# Dressing a three-helix minibinder for a STAS/SEC14 domain

The target is a STAS/SEC14 domain-containing protein from Hyphomicrobiales.

Target sequence: MIQILSAPDNVAAFHVAGTVTASDYDQMIPAIEEKLSDHEDIGILADLTGFEDMTGDALRRDLEYGLSKLGEFHRFKRAAVISDKQWIKAATEMTGKLFPQVEARVFHENEKSKAMEWVSAVH

Starting binder: SNYNATSLYGAALKIFFQMALAIFLKKGDPELVNTAIEIVEEVEEEVEEKIEEDPEKREELEQILEELRAIKAMLEEFKRQIEEAKAEAEQQ

Folding the sequences together gives this model.
């Protein structure tokens, strides 16, 4: 399940809980696209404190959407991830080594306000 | 400026890729990794076609191809590690 969170106009924010399905992307993608239609640059905040699993169809939707943004290179300034789980921190560390030019940070589950403040401070 | 574009798009791809990669680390299922590799290969083909169609974006698209190849190499290595861990467990 993905829930859209209240956020500043220049941030797309989500809470992820349990198993993510392909239908969860039907809610998340329009929310991101709405922010992009209103702002040249946005931040992304992912609260993964409840994240446990993804279906195979969800994995396909996730990668297809992420990769579909290849033609819109200038639009995503910062990425904030909220989690205390080691397997999520390990994944973030691995991707950070591959894309060191990307500003992404992991915040503890008690740092949600700090994460939102940081991700919204693009410019 | 203009050089930050790939970095910013990389951030969006990074979060979605982080979610997928985190599941691979948690579940250790090589079939899920194969699915991800297939999707990356499909996108590689699309980007190669775009380079032929839009030479003005070649430099940007080649950088994206390099990133896709790095992702694929990491997925292949990760799949190998999962298979080795399963073989060691079965040996026991």
């Amino acid at each position: 399940m993905i829930q859209i969170l209240s956020a500043p106009d220049n941030v797309a924010a989500f809470h992820v809980a349990g198993t993510v399905t392909a239908s969860d992307y039907d809610q998340m993608i329009p929310a991101i696209e709405e922010k992009l239609s209103d702002h040249e640059d946005i931040g992304i905040l992912a609260d993964l404190t409840g994240f446990e699993d993804m279906t195979g169809d969800a994995l396909r939707r996730d990668l297809e959407y992420g990769l579909s943004k290849l033609g819109e290179f200038h639009r995503f300034k910062r990425a904030a991830v909220i989690s205390d789980k080691q397997w999520i921190k390990a994944a973030t560390e691995m991707t950070g080594k591959l894309f060191p030019q990307v500003e992404a940070r992991v915040f503890h589950e008690n740092e949600k306000s700090k994460a939102m403040e940081w991700v919204s401070a693009v410019h | 400026s203009n050089y930050n574009a790939t970095s910013l798009y990389g951030a969006a791809l990074k979060i979605f890729f982080q979610m997928a990669l985190a599941i691979f680390l948690k579940k250790g299922d090589p079939e899920l990794v194969n699915t991800a590799i297939e999707i990356v290969e499909e996108v590689e083909e699309e980007v190669e076609e775009k380079i032929e169609e839009d030479p003005e974006k070649r430099e940007e698209l080649e950088q994206i191809l390099e990133e896709l190849r790095a992702i694929k190499a990491m997925l292949e290595e990760f799949k190998r590690q999962i298979e080795e861990a399963k073989a060691e467990a079965e040996q026991q």

Both the complexes and the binding outcomes described here were computed from modelled interfaces, not measured.

## The N-terminal loop, helix 1 and helix 3

The first mutant carried Tyr9Phe in the binder's N-terminal loop and Glu67Lys on helix 3. Next to the starting design, the first incumbent, it was predicted to bind about equally well. The start had no dependable modelled pose, so its contacts could not be read. In the mutant, neither Phe9 nor Lys67 settled against the target, in keeping with the flat result. The start remained the incumbent.

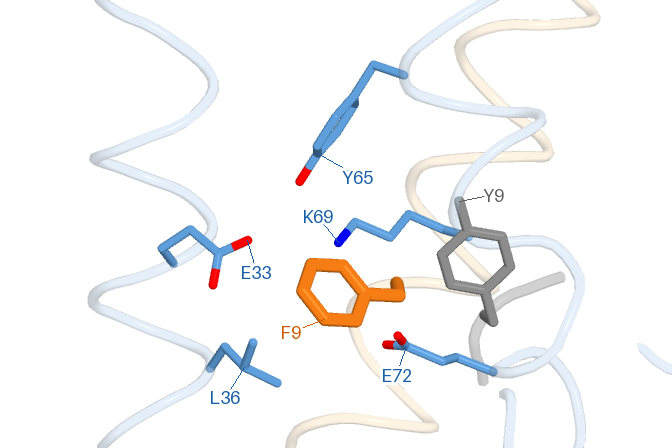
Tyr9Phe, with the old binder laid onto the new pose: old side chain gray, new one orange, and target residues Glu33, Leu36, Tyr65, Lys69 and Glu72 blue. Here and below, any dashes link polar atoms that lie close in one sampled model; the discussion ignores those that don't recur across predictions.

The next mutant combined Ser7Asp and Tyr9Phe in the loop with Ile23Phe on helix 1. These swaps were predicted to help binding. Phe9 now lay against the target's Leu70 and Phe99, and Phe23 against its Asp53 and Met54, while Asp7 found no steady partner. Aromatic side chains probably suit these largely nonpolar neighbors, but Tyr9Phe had gained nothing in its earlier pairing, so it cannot claim the credit. All three swaps were carried forward.

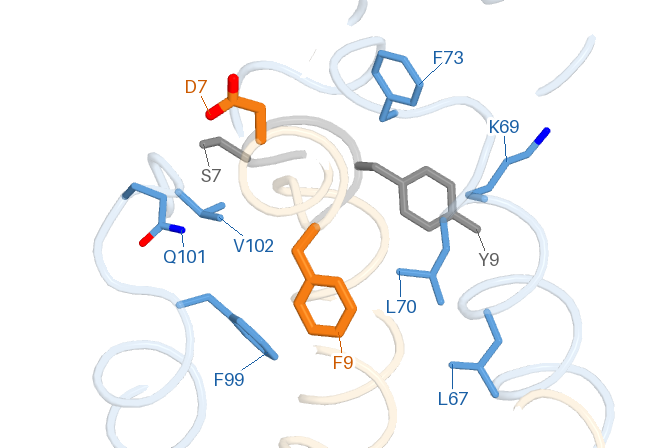
Tyr9Phe and Ser7Asp near target residues Leu67, Lys69, Leu70, Phe73, Phe99, Gln101 and Val102.

Introduced into this new incumbent, Ala5Tyr, Leu13Ala, Leu25Ile and Glu67Gln were together a predicted improvement for binding. In the loop, Tyr5 reached the target's Phe73, where Ala5 had touched nothing steadily. On helix 1, Ala13 gave up Leu13's contacts with target Gly66, Leu67 and Leu70 and met Phe99, while Ile25 kept Ala90 and Ala91 but released Trp87. On helix 3, Glu67 had only grazed target Leu70; the Gln67 side chain hydrogen-bonded to the backbone of Leu98. That new polar contact may have contributed, though the swaps were not separated. All four stayed in.

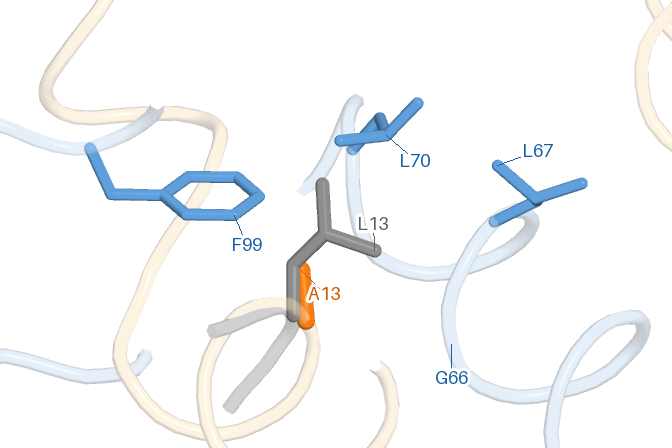
Leu13Ala near target residues Gly66, Leu67, Leu70 and Phe99.

The next mutant paired Gly10Ser, where the loop meets helix 1, with Ile71Met on helix 3. It was likely to bind the target far more avidly than the incumbent. Gly10 had made only light contact with the target's Phe76 and Val102. Ser10 hydrogen-bonded through its side chain to the backbone of Lys69 and through its own backbone to that of Leu70, and also lay against Glu72 and Phe76. Met71 kept Ile71's contacts with target Leu70 and Leu98 and added Leu67 and Phe99, perhaps because its side chain is longer and more flexible. The two swaps' shares are unknown; both were carried forward.

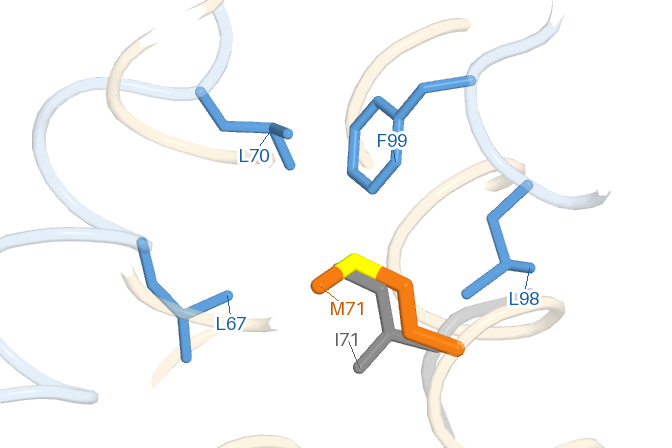
Ile71Met near target residues Leu67, Leu70, Leu98 and Phe99.

## The target-facing side of helix 1

Ala12Val and Phe17Tyr, both on helix 1, yielded a binder predicted to grip the target less firmly than the incumbent. Val12 kept Ala12's contact with target Phe76 and added Ile44, Tyr65 and Lys69. Tyr17 held on to Leu98 but exchanged Leu63 for Thr95, and Ser10 lost its backbone hydrogen bond with Leu70. Tyrosine's added hydroxyl may be less at home in this nonpolar patch. The incumbent stood.

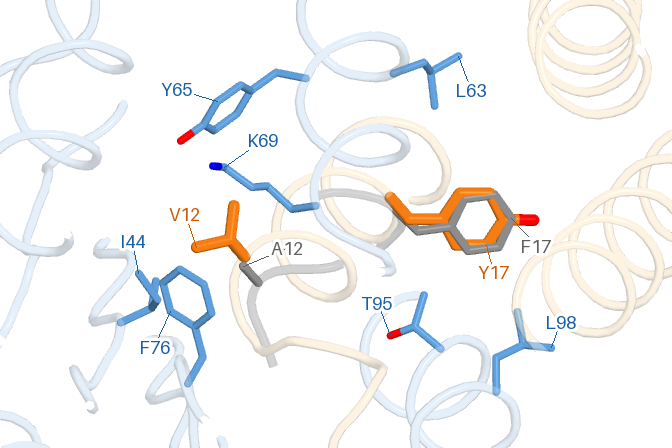
Phe17Tyr and Ala12Val near target residues Ile44, Leu63, Tyr65, Lys69, Phe76, Thr95 and Leu98.

With Leu8Ser in the loop, Ala20Ser and Phe24Asn on helix 1, and Met71Leu on helix 3, the binder likely ranked far below the incumbent. Leu71 kept only target Leu98, losing Leu67, Leu70 and Phe99. Asn24 merely grazed Leu59, which Phe24 had covered; a polar amide is probably a poor match for that leucine. Ser20 gained a hydrogen bond to target Asp62, and residue 8 made only light contacts before and after. None of the four was kept.

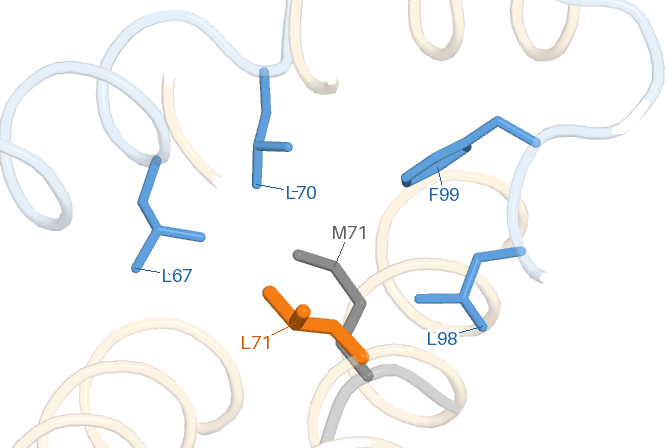
Met71Leu near target residues Leu67, Leu70, Leu98 and Phe99.

Next to the incumbent, the mutant with Ala11Val on helix 1, Leu32Met on helix 2 and Met74Gln on helix 3 was predicted to bind far worse. Ala11 had paired its backbone with that of target Phe76 and rested on Phe76 and Arg78. Val11 lost the hydrogen bond and Phe76, moving onto Arg78, Ala79 and Val102; its extra bulk may have been hard to fit. Gln74 kept Met94 and Leu98 and even added a hydrogen bond to Met94's backbone, while residue 32 only grazed Leu59 either way. The incumbent was unchanged.

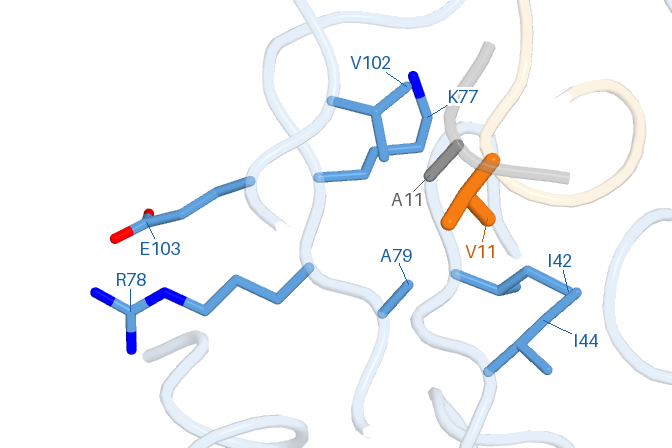
Ala11Val near target residues Ile42, Ile44, Lys77, Arg78, Ala79, Val102 and Glu103.

The next swaps were Tyr3Asn and Leu8Met in the loop, with Ala12Tyr and Lys26Leu on helix 1. Together they were predicted to hurt binding badly, and the mutant had no pose reliable enough to show new contacts. In the incumbent, Tyr3 and Leu8 touched the target lightly around Phe73, Ala12 sat on Phe76, and Lys26 lay against Glu52 and Trp87, its side chain hydrogen-bonded to the backbone of Glu52. Leu26 cannot make that hydrogen bond, a possible part of the loss. The incumbent held.

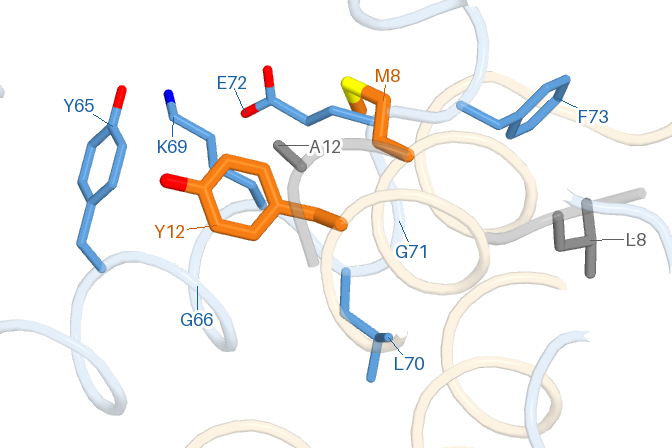
Ala12Tyr and Leu8Met, the variant laid onto the earlier design's pose, near target residues Tyr65, Gly66, Lys69, Leu70, Gly71, Glu72 and Phe73.

## Around residue 14

Introduced into the incumbent, Lys14Ala on helix 1 and Lys72Arg on helix 3 were a predicted setback for binding. Lys14 had stretched along the target's Thr95, Phe99, Val102 and Ala104; Ala14 kept only Phe99, presumably because it is too short to reach the rest. Residue 72 had no steady contact in either version, which points toward position 14 without proving it. Neither swap was adopted.

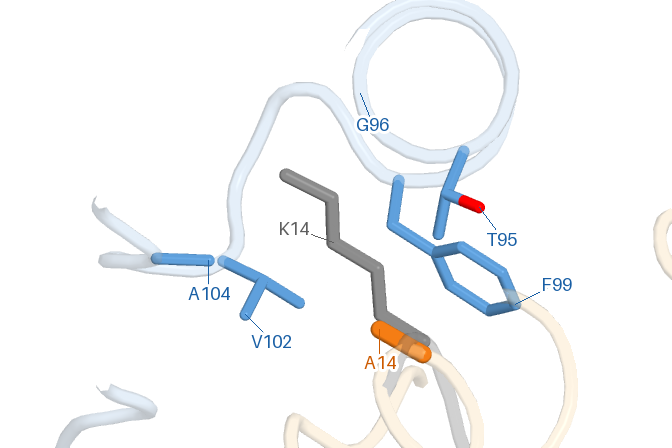
Lys14Ala near target residues Thr95, Gly96, Phe99, Val102 and Ala104.

A mutant with Thr6Ala in the loop, Ala11Thr and Lys14Ala on helix 1, and Ile39Thr on helix 2 was likely to bind far less avidly than the incumbent. Ala6 lost Thr6's hydrogen bond to target Gln101, as a methyl group must. Thr11 hydrogen-bonded to Phe76's backbone through its side chain, in place of Ala11's backbone pairing. Ala14 kept Phe99 and Val102 only, and Thr39 kept Leu63 but lost Arg60. The incumbent remained.

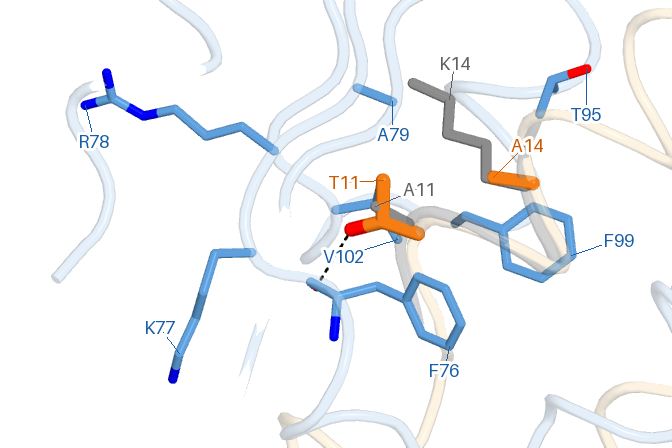
Ala11Thr and Lys14Ala near target residues Phe76, Lys77, Arg78, Ala79, Thr95, Phe99 and Val102.

Leu8His in the loop, Lys14Ala on helix 1 and Leu68Thr on helix 3 yielded a binder predicted to grip the target far less firmly than the incumbent. Ala14 now only brushed Thr95, Phe99 and Val102, again consistent with its short side chain. Thr68 moved from target Leu70 to Leu67, His8 touched only His74, and Ser10 lost both hydrogen bonds. The design was left as it was.

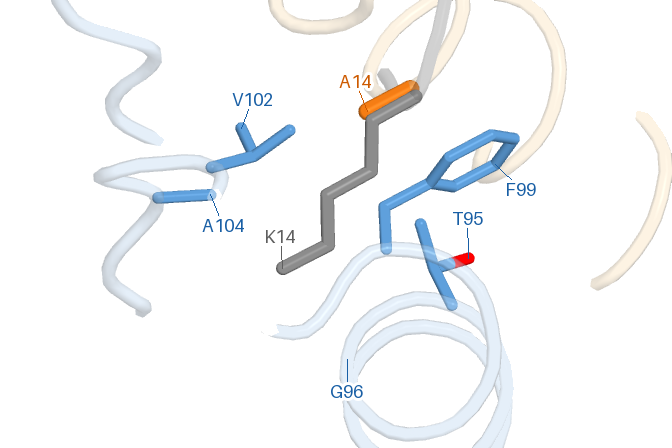
Lys14Ala near target residues Thr95, Gly96, Phe99, Val102 and Ala104.

## The loop, helix 1 and helix 2

With Thr6Ala and Leu8His in the loop and Ala12Val on helix 1, the binder likely ranked below the incumbent. Val12 again added target Ile44, Tyr65 and Lys69 to Phe76, so those extra contacts were not enough to rescue the mutant. Ala6 lost the hydrogen bond to Gln101, His8 made only light contacts, and Ser10 lost its hydrogen bonds to Lys69 and Leu70. Fewer polar contacts may explain the drop. No swap was retained.

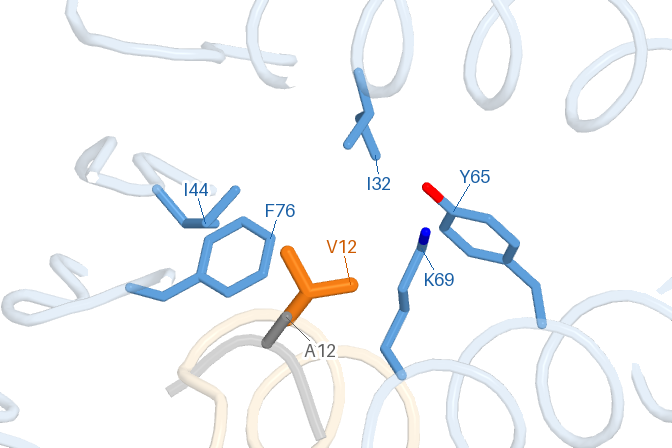
Ala12Val near target residues Ile32, Ile44, Tyr65, Lys69 and Phe76.

Next to the incumbent, the mutant with Leu8His in the loop, Ile25Leu on helix 1, Glu42Gln on helix 2 and Gln67Glu on helix 3 was predicted to bind far worse. Leu25 kept Ile25's contacts with target Trp87, Ala90 and Ala91. Neutral Gln42, however, could not keep Glu42's salt bridge with Arg60, a likely cost. Glu67 lost Gln67's hydrogen bond to Leu98's backbone, and His8 only grazed His74. The incumbent survived intact.

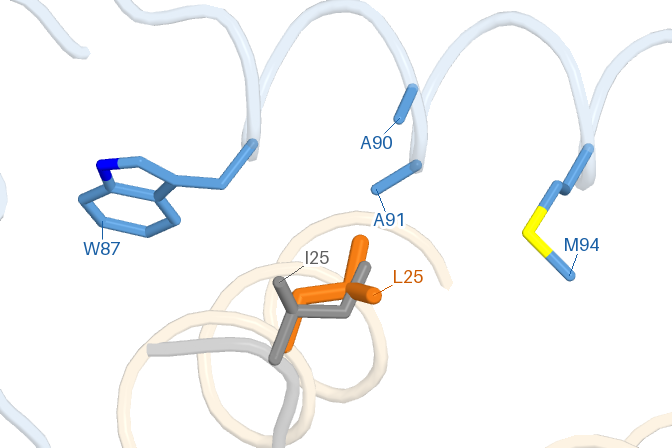
Ile25Leu near target residues Trp87, Ala90, Ala91 and Met94.

## Residues 10, 14 and 26

Tyr3Leu and Ser10Tyr in the loop, Lys14Met on helix 1 and Phe78Ile on helix 3 were together predicted to hurt binding badly. Met14 kept all of Lys14's neighbors, and Ile78 kept target Met94. Tyr10 instead lay on Leu70, Phe99 and Gln101, without Ser10's hydrogen bonds to Lys69 and Leu70; its bulk may be incompatible with them. Leu3 lost Tyr3's light contacts. The incumbent was retained.

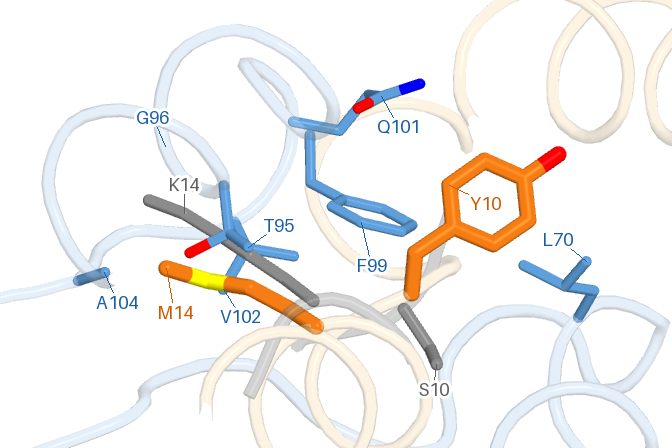
Lys14Met and Ser10Tyr near target residues Leu70, Thr95, Gly96, Phe99, Gln101, Val102 and Ala104.

Introduced into the incumbent, Lys14Arg and Phe24Tyr on helix 1 with Ile39Val on helix 2 were a large predicted setback for binding. Yet Arg14 kept every neighbor of Lys14 and added hydrogen bonds to Thr95 and to the backbones of Thr92 and Val102. Tyr24 stayed on Leu59, and Val39 kept Arg60 and Leu63 while adding Glu64. Ser10 did lose its backbone bond with Leu70, but the contacts do not readily explain so large a drop. The swaps were dropped.

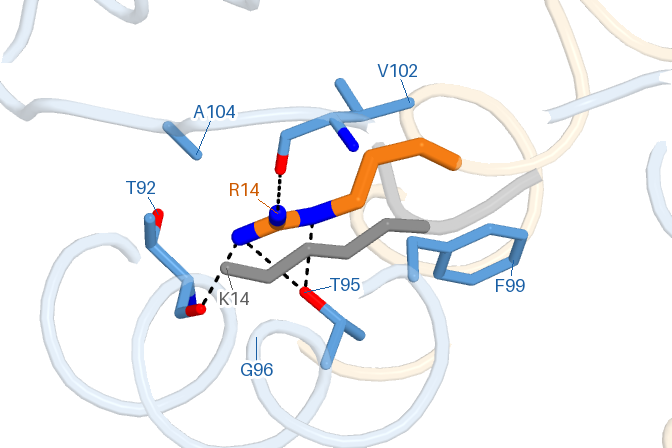
Lys14Arg near target residues Thr92, Thr95, Gly96, Phe99, Val102 and Ala104.

A mutant with Leu8Ile in the loop and Ala12Asp, Leu21Met and Lys26Tyr on helix 1 was likely to bind far less avidly than the incumbent. Asp12 left target Phe76 for Lys69; a charged side chain is probably a poor partner for that phenylalanine. Tyr26 kept Trp87 but lost Glu52. Ile8 did settle on Phe73, and Met21 added Ala91 and Thr95 to Met94. The incumbent stayed in place.

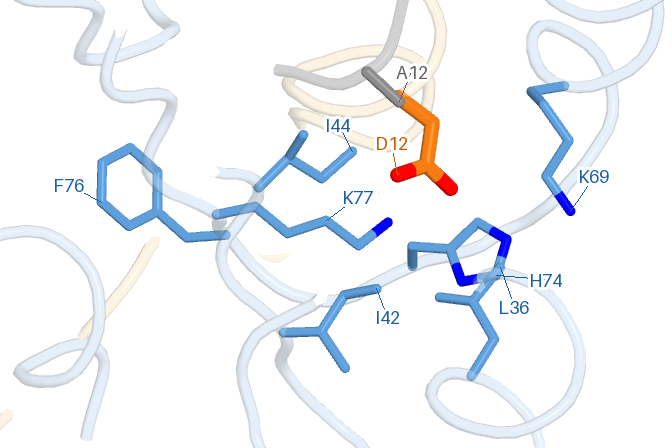
Ala12Asp near target residues Leu36, Ile42, Ile44, Lys69, His74, Phe76 and Lys77.

Ser1Met in the loop, Lys14Asp and Lys26Asn on helix 1, and Ala70Asn on helix 3 yielded a binder predicted to grip the target far less firmly than the incumbent. Asp14 hydrogen-bonded to target Thr95 and kept Phe99, but lost Val102 and Ala104, probably because it is shorter than lysine. Asn26 kept Trp87 and lost Glu52. Residue 1 made no steady contact, and residue 70 grazed Leu98 either way. The incumbent was not replaced.

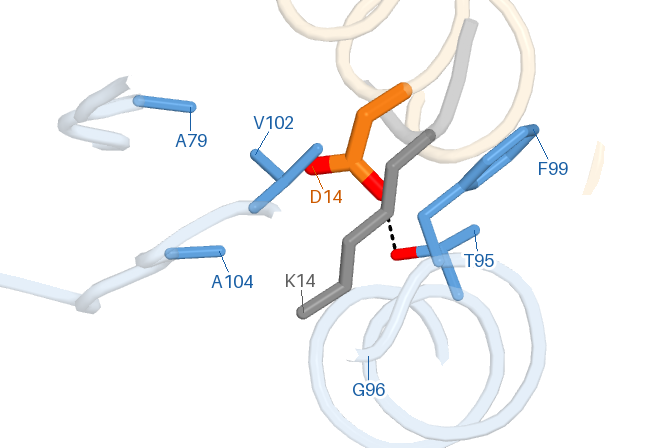
Lys14Asp near target residues Ala79, Thr95, Gly96, Phe99, Val102 and Ala104.

The best design overall was therefore the mutant that introduced Ser10 and Met71, predicted to bind far better than the start.

Best binder: SNYNYTDLFSAAAKIFFQMALAFFIKKGDPELVNTAIEIVEEVEEEVEEKIEEDPEKREELEQILEQLRAMKAMLEEFKRQIEEAKAEAEQQ

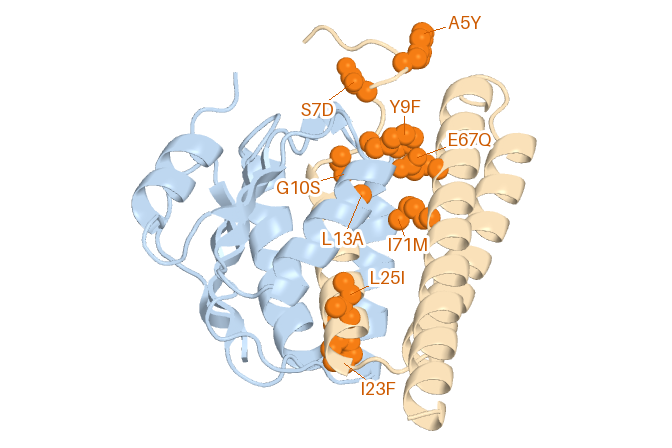
The whole complex, target pale blue and binder pale orange, with side chains that differ from the start as orange spheres.

## What this target wants from a binder

The predictions favor a mostly nonpolar helix 1 laid across the target's helices. Phe16 sits among Tyr25, Met28, Ile32, Tyr65 and Gly66, and Phe17 on Leu63 and Leu98. Position 16 was never varied, while tyrosine at 17 appeared only in a weaker pair. Phe9 and Phe23 came in with a predicted gain, but a shared one.

Where helix 1 begins, small residues look safest: Ser10, with its hydrogen bonds to Lys69 and Leu70, and Ala11 and Ala12 beside Phe76. Every larger side chain tried at these three positions came with a weaker prediction, even when valine at 12 added contacts.

Lysine remains the best-supported choice at 14 and 26. At 14 it spans Thr95, Phe99, Val102 and Ala104; alanine and aspartate lost much of that reach, but methionine and arginine kept it and their mutants still fell, so contact alone is not the whole story. At 26, lysine serves both Glu52 and Trp87, and no replacement was shown to keep both.

On helix 3, the predictions favor neutral Gln67, which hydrogen-bonds to Leu98's backbone, and flexible Met71 over the Leu67, Leu70, Leu98 and Phe99 patch. On helix 2, an acid at 42 can pair with Arg60. The things to avoid are bulk at 10 to 12, charge against Phe76, and a short side chain at 14. Since nearly all these swaps were tested in company, each lesson is a lead to test singly.